The target is an HPt domain-containing protein from Echinicola.

Target sequence: MPNMIKSRNINMDKVHEMSEGDMEFQKELLQAIASSVEELKDRYEEAMAQRDEDLLHQARHKVRPTVTIFELRNLSQVLDEGKQIIRHDELEEKINVHHEQFLKVIDELLREIHEMNE

Starting nanobody (VHH), numbered sequentially along the chain: EVQLVESGGGVVQPGGSLRLSCAASGFTLSSYISYWYRQAAGIERELIARITSTGGIFYVDSVKGRFTISRDNSENTMYLQMNSLRAEDTGLYYCAKSTIEAILQGIPDIWGQGTLVTVSS

Predicted starting complex, target first:
């Protein structure tokens, strides 16, 4: 179907541009992006469990170059929303909903990356 | 200290050959993605060749069949063999090094100072 909407999880045009047709390099690159996202997931869960804003900030900062380079738009959006929710001392209920949405975005991103590496 | 030093540039007739070297110090060459870029006057640097840590090689279409990138790990040096040189190959040639991890962390590439290649009749 030629009407496919470009993914908001990851811009594969950036991955292909950087890989320049080298499929082995492309696999290593996608694998490294996935590993960075998995690390973010672990740090985010630790930070949310402790309500530790500094840990959360560090986790966002570490992944920011990857998010920017590969245009991980859905992940970027949910991270920005998390910053606002924690900073404004929102209800526990809202924080838990945000955390659930974060995990969903992470899982969708990782699934898409793994499908591209098949 | 981490350094890249290019050498082997010069003036050559069209159809001639040059071999450029990129000597690395302060790190192990085979652990890096290595690039050759060139810059003609008034133009942005362009990638022309790349060799990955796993030995994967890429060339832009304009140099395929004429240029060969290689690596000698015992000398910690990357080479660019340039054959069938043309006037449009004139420019300043740079080597650069990176890793996937450095890219993902936003760490700038390591660049040499460049070596000048002039192809003129």
């Amino acid at each position: 179907m030629p009407n496919m909407i470009k993914s908001r999880n990851i811009n594969m045009d950036k991955v292909h541009e950087m890989s320049e047709g080298d499929m082995e390099f492309q696999k290593e690159l996608l694998q490294a992006i996935a590993s960075s996202v998995e690390e973010l997931k672990d740090r985010y869960e630790e930070a949310m469990a402790q309500r530790d804003e500094d840990l959360l900030h560090q986790a966002r900062h570490k992944v920011r170059p990857t998010v920017t380079i590969f245009e991980l738009r859905n992940l970027s959006q949910v991270l920005d929303e998390g910053k606002q929710i924690i900073r404004h001392d929102e209800l526990e209920e809202k924080i838990n909903v945000h955390h659930e949405q974060f995990l969903k975005v992470i899982d969708e991103l990782l699934r898409e990356i793994h499908e591209m590496n098949e | 200290e981490v350094q890249l030093v290019e050498s082997g540039g010069g003036v050559v007739q069209p159809g001639g050959s040059l071999r450029l070297s990129c000597a690395a110090s302060g790190f192990t060459l085979s652990s890096y993605i290595s690039y050759w870029y060139r810059q003609a006057a008034g133009i942005e640097r362009e990638l022309i060749a790349r060799i990955t840590s796993t030995g994967g090689i890429f060339y832009v279409d304009s140099v395929k069949g004429r240029f060969t990138i290689s690596r000698d790990n015992s000398e910690n040096t990357m080479y660019l063999q340039m054959n069938s040189l043309r006037a449009e190959d004139t420019g300043l040639y740079y080597c650069a090094k990176s890793t996937i991890e450095a890219i993902l962390q936003g760490i700038p590439d390591i660049w040499g100072q460049g070596t000048l290649v002039t192809v003129s009749s």

All structures and outcomes described here are computed predictions, and no binding has been measured.

The first variant changes the binder's tyrosine 35 to leucine in CDR1 and glycine 56 to alanine in CDR2. Tyr35 has no stable contact with the target, and Gly56 only grazes target Asp22. The binder bearing both changes is predicted to engage the target far more tightly than the starting design, and it becomes the working design. Neither new side chain makes a lasting contact, but the interface shifts. Binder Arg50 gives up hydrogen bonds to the backbone of target Met18 and Ser19 and settles against Phe25, while binder Phe58 moves from target Glu20 to Gly21 and Asp22. The benefit may therefore be indirect, and it cannot be assigned to either change alone.

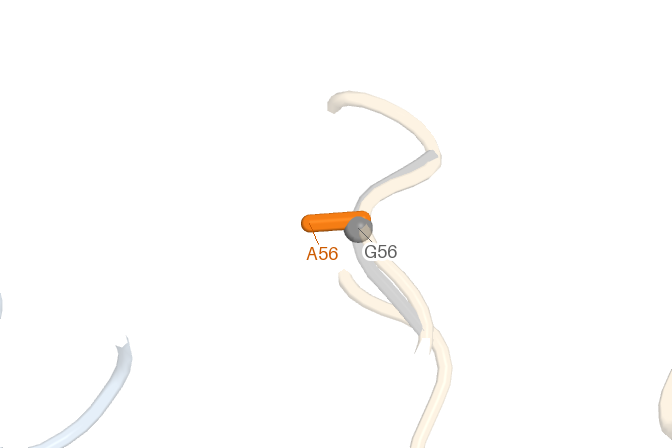
Glycine 56 to alanine, with the old binder laid onto the new pose, the old side chain gray and the new one orange; target residues, blue in close-ups, are too distant to appear here. These views use one predicted model apiece and draw its polar contacts as dashes; a bond that most other predictions lack is treated as absent in the text.

The next variant changes arginine 50 to tyrosine in CDR2 and glycine 106 to methionine in CDR3. Arg50 forms salt bridges with target Glu20 and Asp22 and rests on Phe25, while Gly106 brushes target Ile69. With these changes installed, the nanobody is expected to be a far inferior binder. It cannot be placed reliably on the target, so its new contacts are unknown. Loss of the positive charge facing two carboxylates is a plausible cause, although added bulk at 106 may contribute.

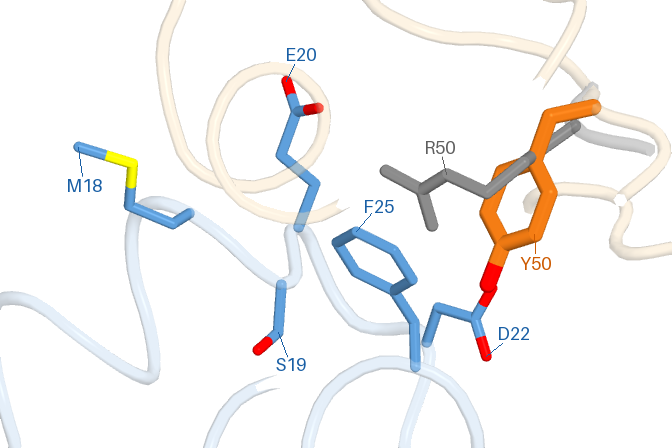
Arginine 50 to tyrosine, superimposed on the earlier design's pose, with target Met18, Ser19, Glu20, Asp22 and Phe25.

Threonine 52 to arginine alters a CDR2 residue that only just reaches target Glu28. In the computational screen, this change is predicted to strengthen binding, and it is carried forward. Arg52 lies against Glu28 and forms a salt bridge with it. The longer, positively charged side chain probably exploits an acidic group that threonine is too short to engage well.

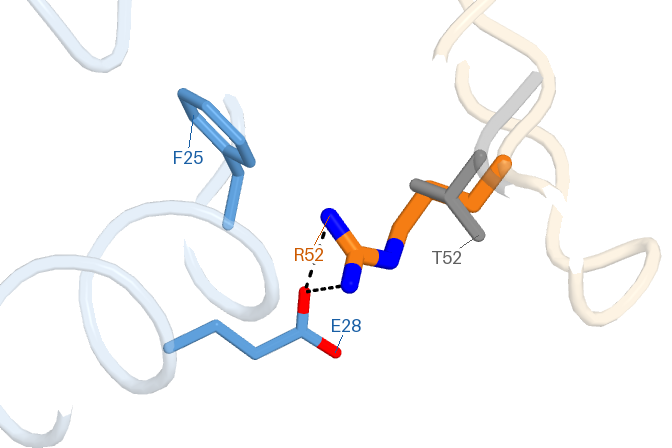
Threonine 52 to arginine, with target Phe25 and Glu28.

Arginine 50 to asparagine is then paired with arginine 52 to lysine. Arg50 bridges to target Glu20 and Asp22 and touches Phe25, and Arg52 pairs with target Glu28. Of the working design and this variant, the better predicted binder is the working design. Asn50 offers only a hydrogen bond to target Asp22, and Lys52 forms its salt bridge with that same residue. Leaving Glu20, Phe25 and Glu28 without these partners likely accounts for the loss.

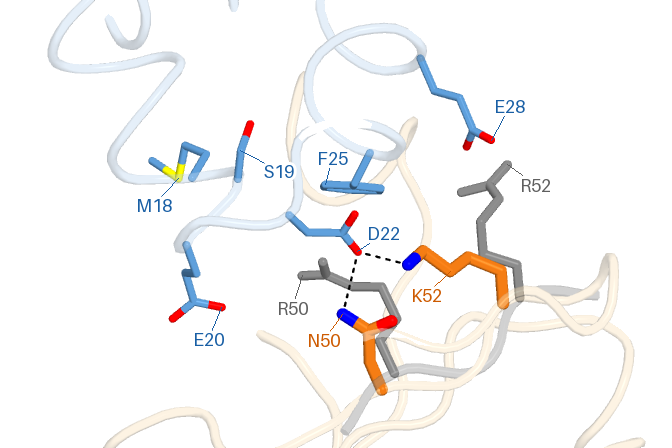
Arginine 50 to asparagine and arginine 52 to lysine, with target residues including Glu20, Asp22, Phe25 and Glu28.

Another variant changes phenylalanine 58 to arginine in CDR2 and leucine 104 to glutamate in CDR3. Phe58 covers target Gly21 and Asp22. Leu104 sits against target Ala32, Ile33 and Phe70, with its backbone hydrogen-bonded to Thr66. As a result of the changes, computed affinity falls sharply. No dependable bound arrangement emerges. A carboxylate would be costly to bury in the nonpolar site that holds Leu104, though the effect of Arg58 cannot be separated from it.

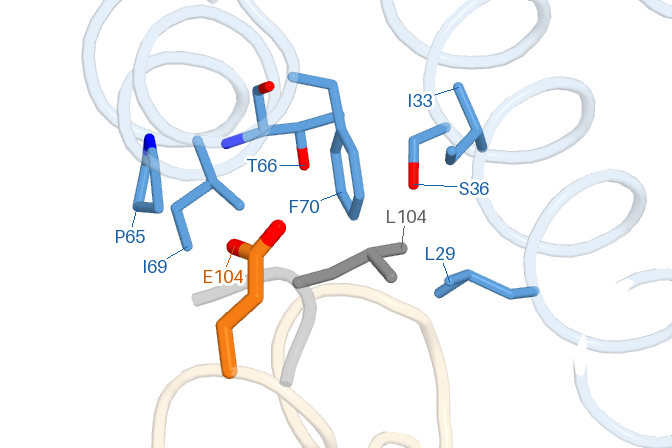
Leucine 104 to glutamate, with target residues including Leu29, Ile33, Thr66 and Phe70.

Glycine 106 to proline replaces the CDR3 residue that lightly touches target Ile69. The change is predicted to hurt binding severely, and the position of the binder becomes uncertain. Since glycine contributes so little contact, the likely cause lies in the backbone: proline restricts its angles and removes an amide hydrogen, which may keep the loop from adopting its bound shape.

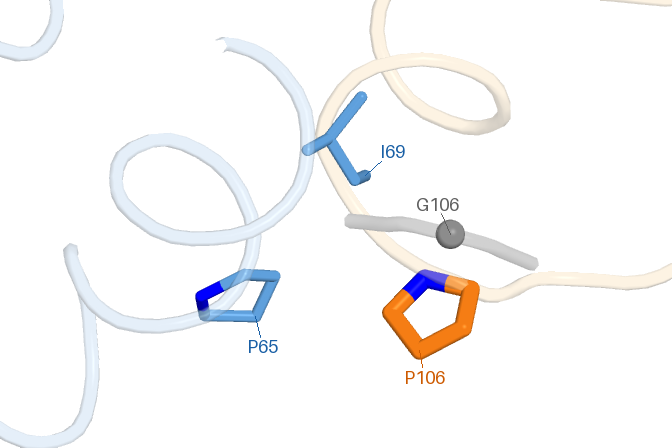
Glycine 106 to proline, with target Pro65 and Ile69.

Arginine 50 to serine comes with isoleucine 103 to valine in CDR3. Both original residues touch target Phe25, and Arg50 also pairs with target Glu20 and Asp22. The binder bearing these changes is predicted to engage the target far less tightly than the working design. The model gives no trustworthy complex to inspect. Both side chains are shorter and serine is uncharged, so packing and charge pairing may suffer together.

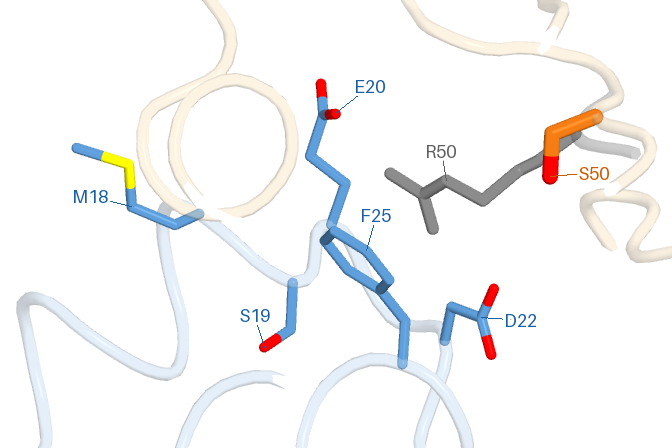
Arginine 50 to serine, superimposed on the earlier design's pose, with target Met18, Ser19, Glu20, Asp22 and Phe25.

The next changes are alanine 56 to glycine, restoring the starting residue, and aspartate 109 to proline in CDR3. Neither Ala56 nor Asp109 has a persistent target contact. With both changes installed, the nanobody is expected to be a superior binder, and it becomes the working design. The new residues also lack stable contacts, so direct interactions do not explain the gain. Proline might stiffen CDR3, or losing a negative charge might suit this acidic site, but neither change is tested alone.

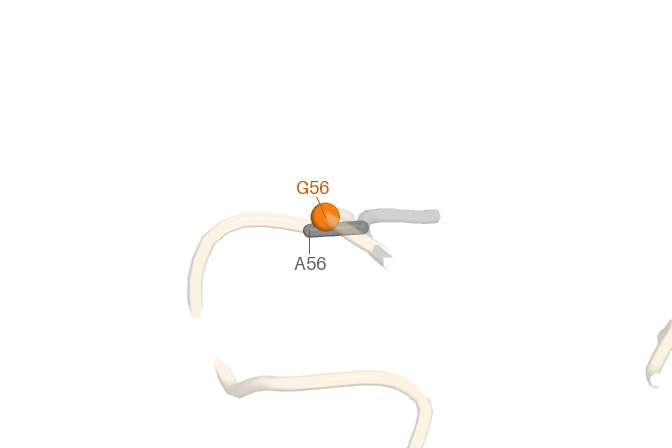
Alanine 56 to glycine, with no target residue near enough to be drawn.

Isoleucine 100 to lysine and leucine 104 to glycine both alter CDR3. Ile100 lies on target Phe25, Glu28 and Leu29, and Leu104 on target Ala32, Ile33 and Phe70. The pair is predicted to weaken binding greatly. Lys100 touches target Phe25, Glu28 and Ala32 but leaves Leu29, and Gly104 retains only a backbone hydrogen bond to target Thr66. Binder Arg52, Ile103 and Gln105 also lose contacts. Removing hydrophobic bulk from this loop appears to loosen the surrounding interface.

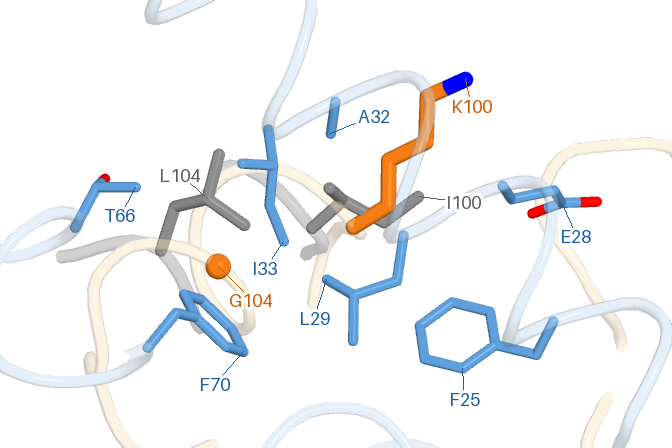
Isoleucine 100 to lysine and leucine 104 to glycine, with target residues including Phe25, Leu29, Ile33 and Phe70.

Threonine 54 to tyrosine changes a CDR2 residue that touches target Glu28 and hydrogen-bonds to it. Between the working design and this variant, the prediction favors neither, and Thr54 stays. Tyr54 still lies against Glu28 but lacks the hydrogen bond. Either that bond contributes little or the larger ring makes up for it.

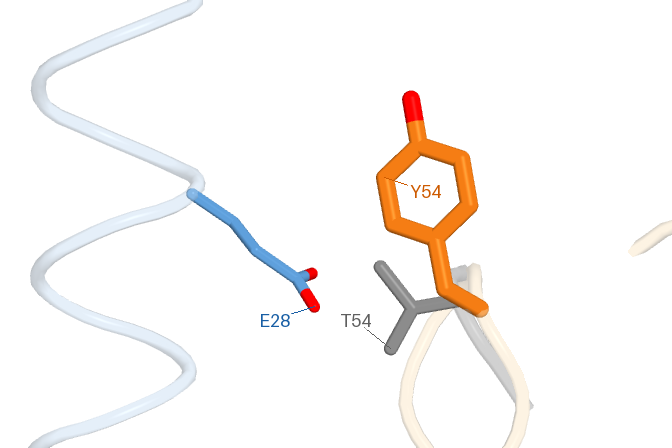
Threonine 54 to tyrosine, with target Glu28.

Leucine 104 to asparagine is a single change at the residue facing target Ala32, Ile33 and Phe70. As a result, modelled affinity decreases. Asn104 keeps a backbone hydrogen bond to target Thr66 but loses the nonpolar contacts, and binder Gln105 no longer bonds to the backbone of target Lys62. Asparagine is roughly leucine's shape, which suggests that the site rewards hydrophobic character.

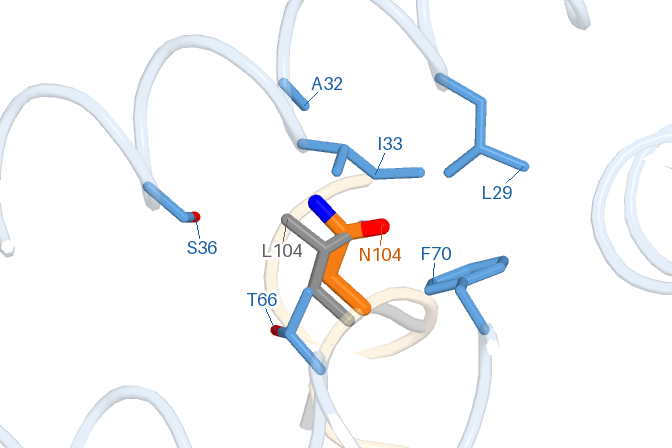
Leucine 104 to asparagine, with target residues including Ala32, Ile33, Thr66 and Phe70.

Arginine 52 to lysine is next combined with isoleucine 103 to phenylalanine. In the current working design, Arg52 runs along target Asp22, Glu24, Phe25 and Glu28, with its salt bridge now to Asp22. Ile103 touches target Met18, Phe25 and Leu29. The combination is predicted to be about neutral for binding and is not adopted. Lys52 bridges to target Asp22 and Glu24, and Phe103 keeps target Met18 and Phe25. Binder Thr54 gains a hydrogen bond to target Glu24, while target Glu20 loses its links to binder Tyr37 and Arg50. Gains and losses may cancel. Lysine's acceptability here also points to Asn50 as the likelier liability in their earlier pairing.

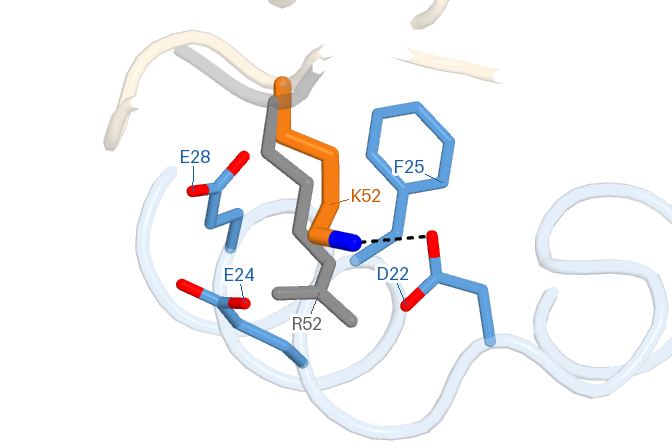
Arginine 52 to lysine, with target Asp22, Glu24, Phe25 and Glu28.

Serine 53 to arginine and phenylalanine 58 to glutamine both fall in CDR2. Ser53 skims target Glu28, and Phe58 covers target Gly21 and Asp22. Of the two designs, the working design is the better predicted binder. Arg53 finds no stable partner, Gln58 touches only target Asp22, and binder Tyr37 no longer rests against target Glu20. A flat ring may fit the target's glycine-containing loop better, and extra positive charge may be of little use unless it reaches a carboxylate.

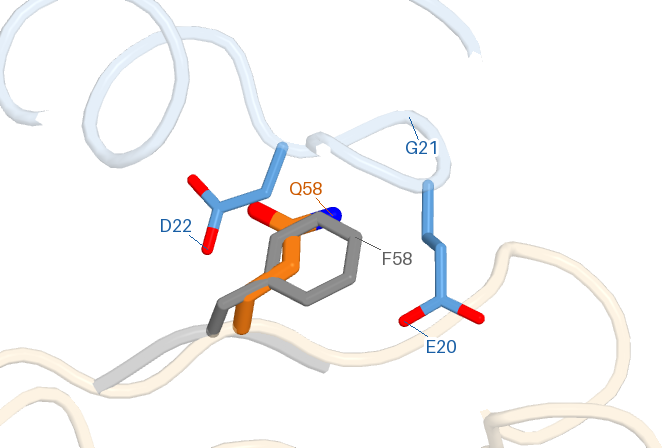
Phenylalanine 58 to glutamine, with target Glu20, Gly21 and Asp22.

Another variant changes arginine 50 to histidine and arginine 52 to asparagine. Arg50 contacts target Glu20, Asp22, Phe25 and the Ser19 backbone, while Arg52 stretches from target Asp22 to Glu28. As a result of these changes, predicted affinity drops steeply. His50 hydrogen-bonds to target Glu20, and Asn52 hydrogen-bonds to target Asp22 and touches Phe25, but neither forms a salt bridge. The binder's framework residues Tyr37 and Leu47 lose hold of Glu20, although its Thr54 and Phe58 gain contacts. Neutral hydrogen bonds seem a poor substitute for charge pairing at this loop.

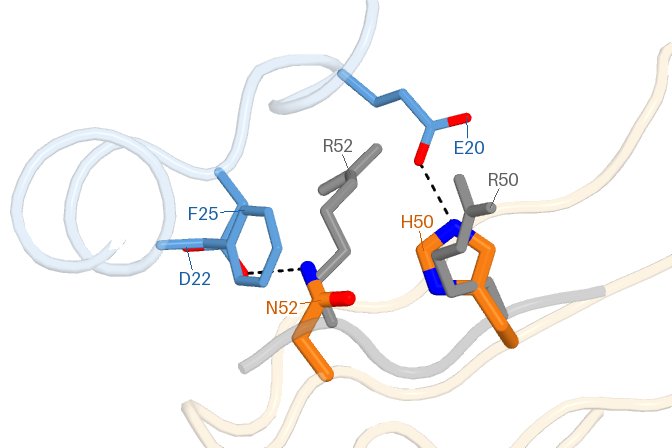
Arginine 50 to histidine and arginine 52 to asparagine, with the old binder laid onto the new pose beside target Glu20, Asp22 and Phe25.

Arginine 50 to threonine and phenylalanine 58 to tyrosine alter two residues that together contact the target from Ser19 to Asp22. The binder bearing them is predicted to hold the target far less tightly than the working design. No reliable binding geometry is found. Tyrosine adds only a hydroxyl, so the missing arginine is the likelier cause, in keeping with the other variants at position 50.

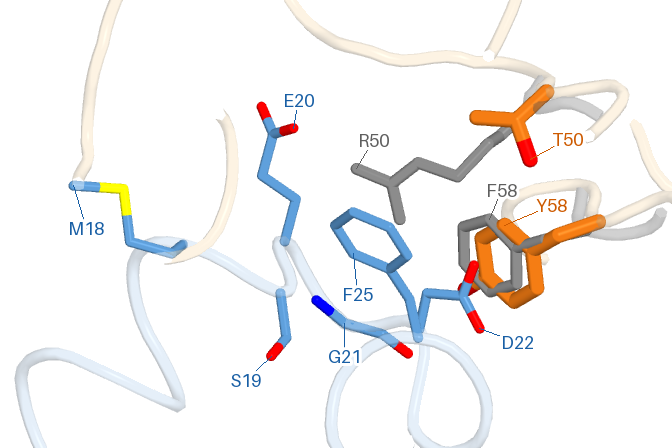
Arginine 50 to threonine and phenylalanine 58 to tyrosine, superimposed on the earlier design's pose, with target Met18 through Asp22 and Phe25.

Arginine 50 to asparagine is now paired with leucine 104 to isoleucine. Arg50 faces the target's acidic loop, and Leu104 its nonpolar patch. With both changes installed, the nanobody is expected to be a much poorer binder. Ile104 preserves contact with target Ala32, Ile33 and Phe70, though it loses the bond between its own backbone and that of target Thr66. Asn50 merely grazes target Phe25, binder Tyr37 releases target Glu20, and binder Arg52 gains a salt bridge to target Glu28. The lost charge at 50 probably matters, and isoleucine's branching near the backbone may add to the cost.

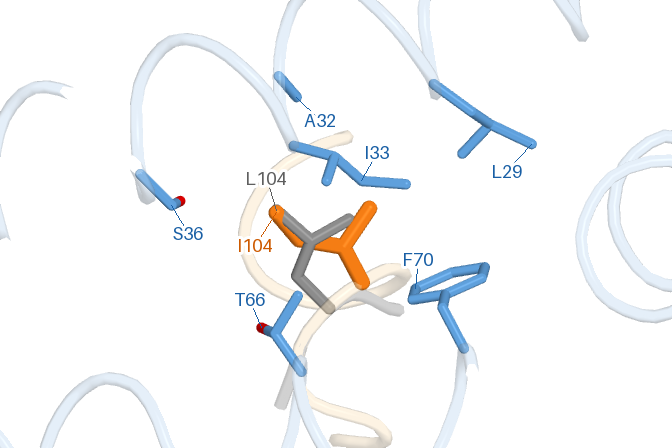
Leucine 104 to isoleucine, with target residues including Ala32, Ile33, Thr66 and Phe70.

Isoleucine 100 to glycine comes with glutamine 105 to tyrosine in CDR3. Ile100 lies on target Phe25, Glu28 and Leu29, while Gln105 touches target Pro65 and hydrogen-bonds to the Lys62 backbone. In the screen, these changes are predicted to weaken binding greatly. Gly100 scarcely reaches target Leu29, and Tyr105 leans on target Lys62 without the hydrogen bond. Lost hydrophobic packing and a lost polar anchor probably both contribute.

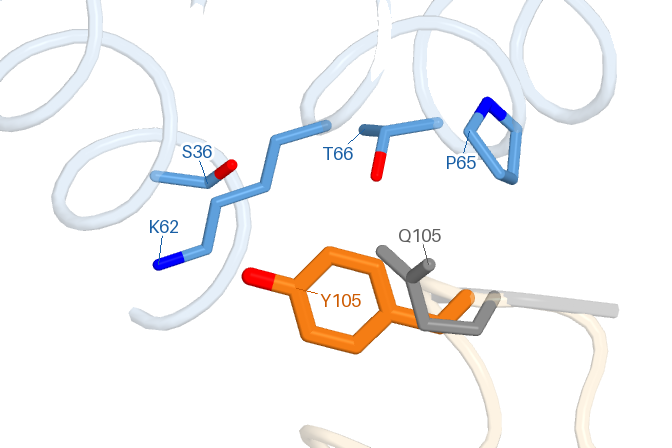
Glutamine 105 to tyrosine, with target Ser36, Lys62, Pro65 and Thr66.

Glutamine 105 to tyrosine is also tried with serine 53 to tryptophan. Gln105 contacts target Lys62 and Pro65, and Ser53 is at the edge of target Glu28. Of this variant and the working design, the prediction prefers the working design. Trp53 makes only glancing contact with target Glu28, and Tyr105 rests on target Pro65 but again lacks the backbone hydrogen bond. The loss is smaller than in the preceding variant, which is consistent with a separate contribution from Ile100.

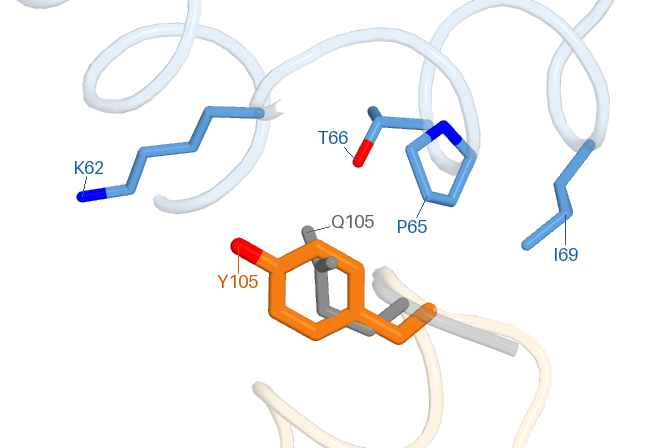
Glutamine 105 to tyrosine, with target Lys62, Pro65, Thr66 and Ile69.

Leucine 104 to phenylalanine enlarges the residue that meets target Ala32, Ile33 and Phe70 and bonds through its backbone to Thr66. The change is predicted to hurt binding severely. Phe104 touches all of these residues, but the hydrogen bonds to Thr66 disappear, as does the one from binder Gln105 to target Lys62. The ring is probably too bulky to let the loop sit close against the target.

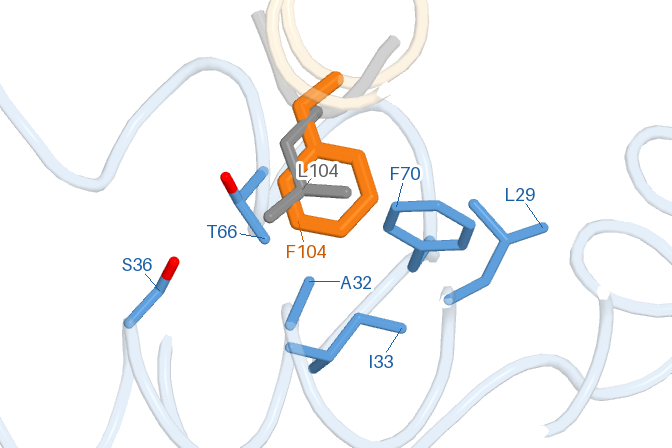
Leucine 104 to phenylalanine, with target residues including Ala32, Ile33, Thr66 and Phe70.

The best design overall carries tyrosine 35 to leucine, threonine 52 to arginine and aspartate 109 to proline, with position 56 back at glycine. It is predicted to bind far better than the starting design, and its interface is modelled with confidence.

Final sequence: EVQLVESGGGVVQPGGSLRLSCAASGFTLSSYISLWYRQAAGIERELIARIRSTGGIFYVDSVKGRFTISRDNSENTMYLQMNSLRAEDTGLYYCAKSTIEAILQGIPPIWGQGTLVTVSS

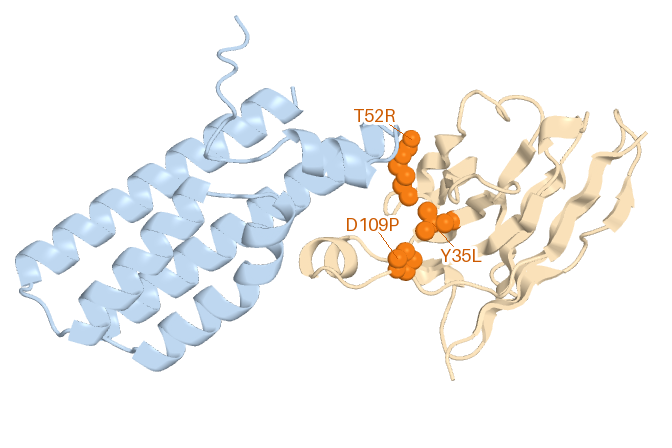
The whole final complex, with the target pale blue, the binder pale orange and the side chains that differ from the start as orange spheres.

The predictions favor a binder that brings positive charge to the target's acidic residues and fitted hydrophobic side chains to its helices. In CDR2, they favor arginine at 50, facing target Glu20 and Asp22. Every variant lacking it fares worse, although each also carries a second change. Position 52 suits a long cation: arginine improves on threonine, and lysine appears tolerable. Phe58 seems worth keeping over target Gly21 and Asp22, with framework Tyr37 and Leu47 beside target Glu20.

In CDR3, the predictions favor leucine at 104, where it meets target Ala32, Ile33 and Phe70 while its backbone bonds to Thr66. They also favor glycine over proline at 106 and, on the evidence of paired changes, isoleucine at 100 and glutamine at 105. Positions 54 and 103 appear to accept aromatic rings without gain. Leu35 and Pro109 arrive in improved variants, but their individual roles are unresolved. The changes to avoid are neutral residues at 50, polar, very small or aromatic residues at 104, loss of hydrophobic bulk at 100, and proline at 106.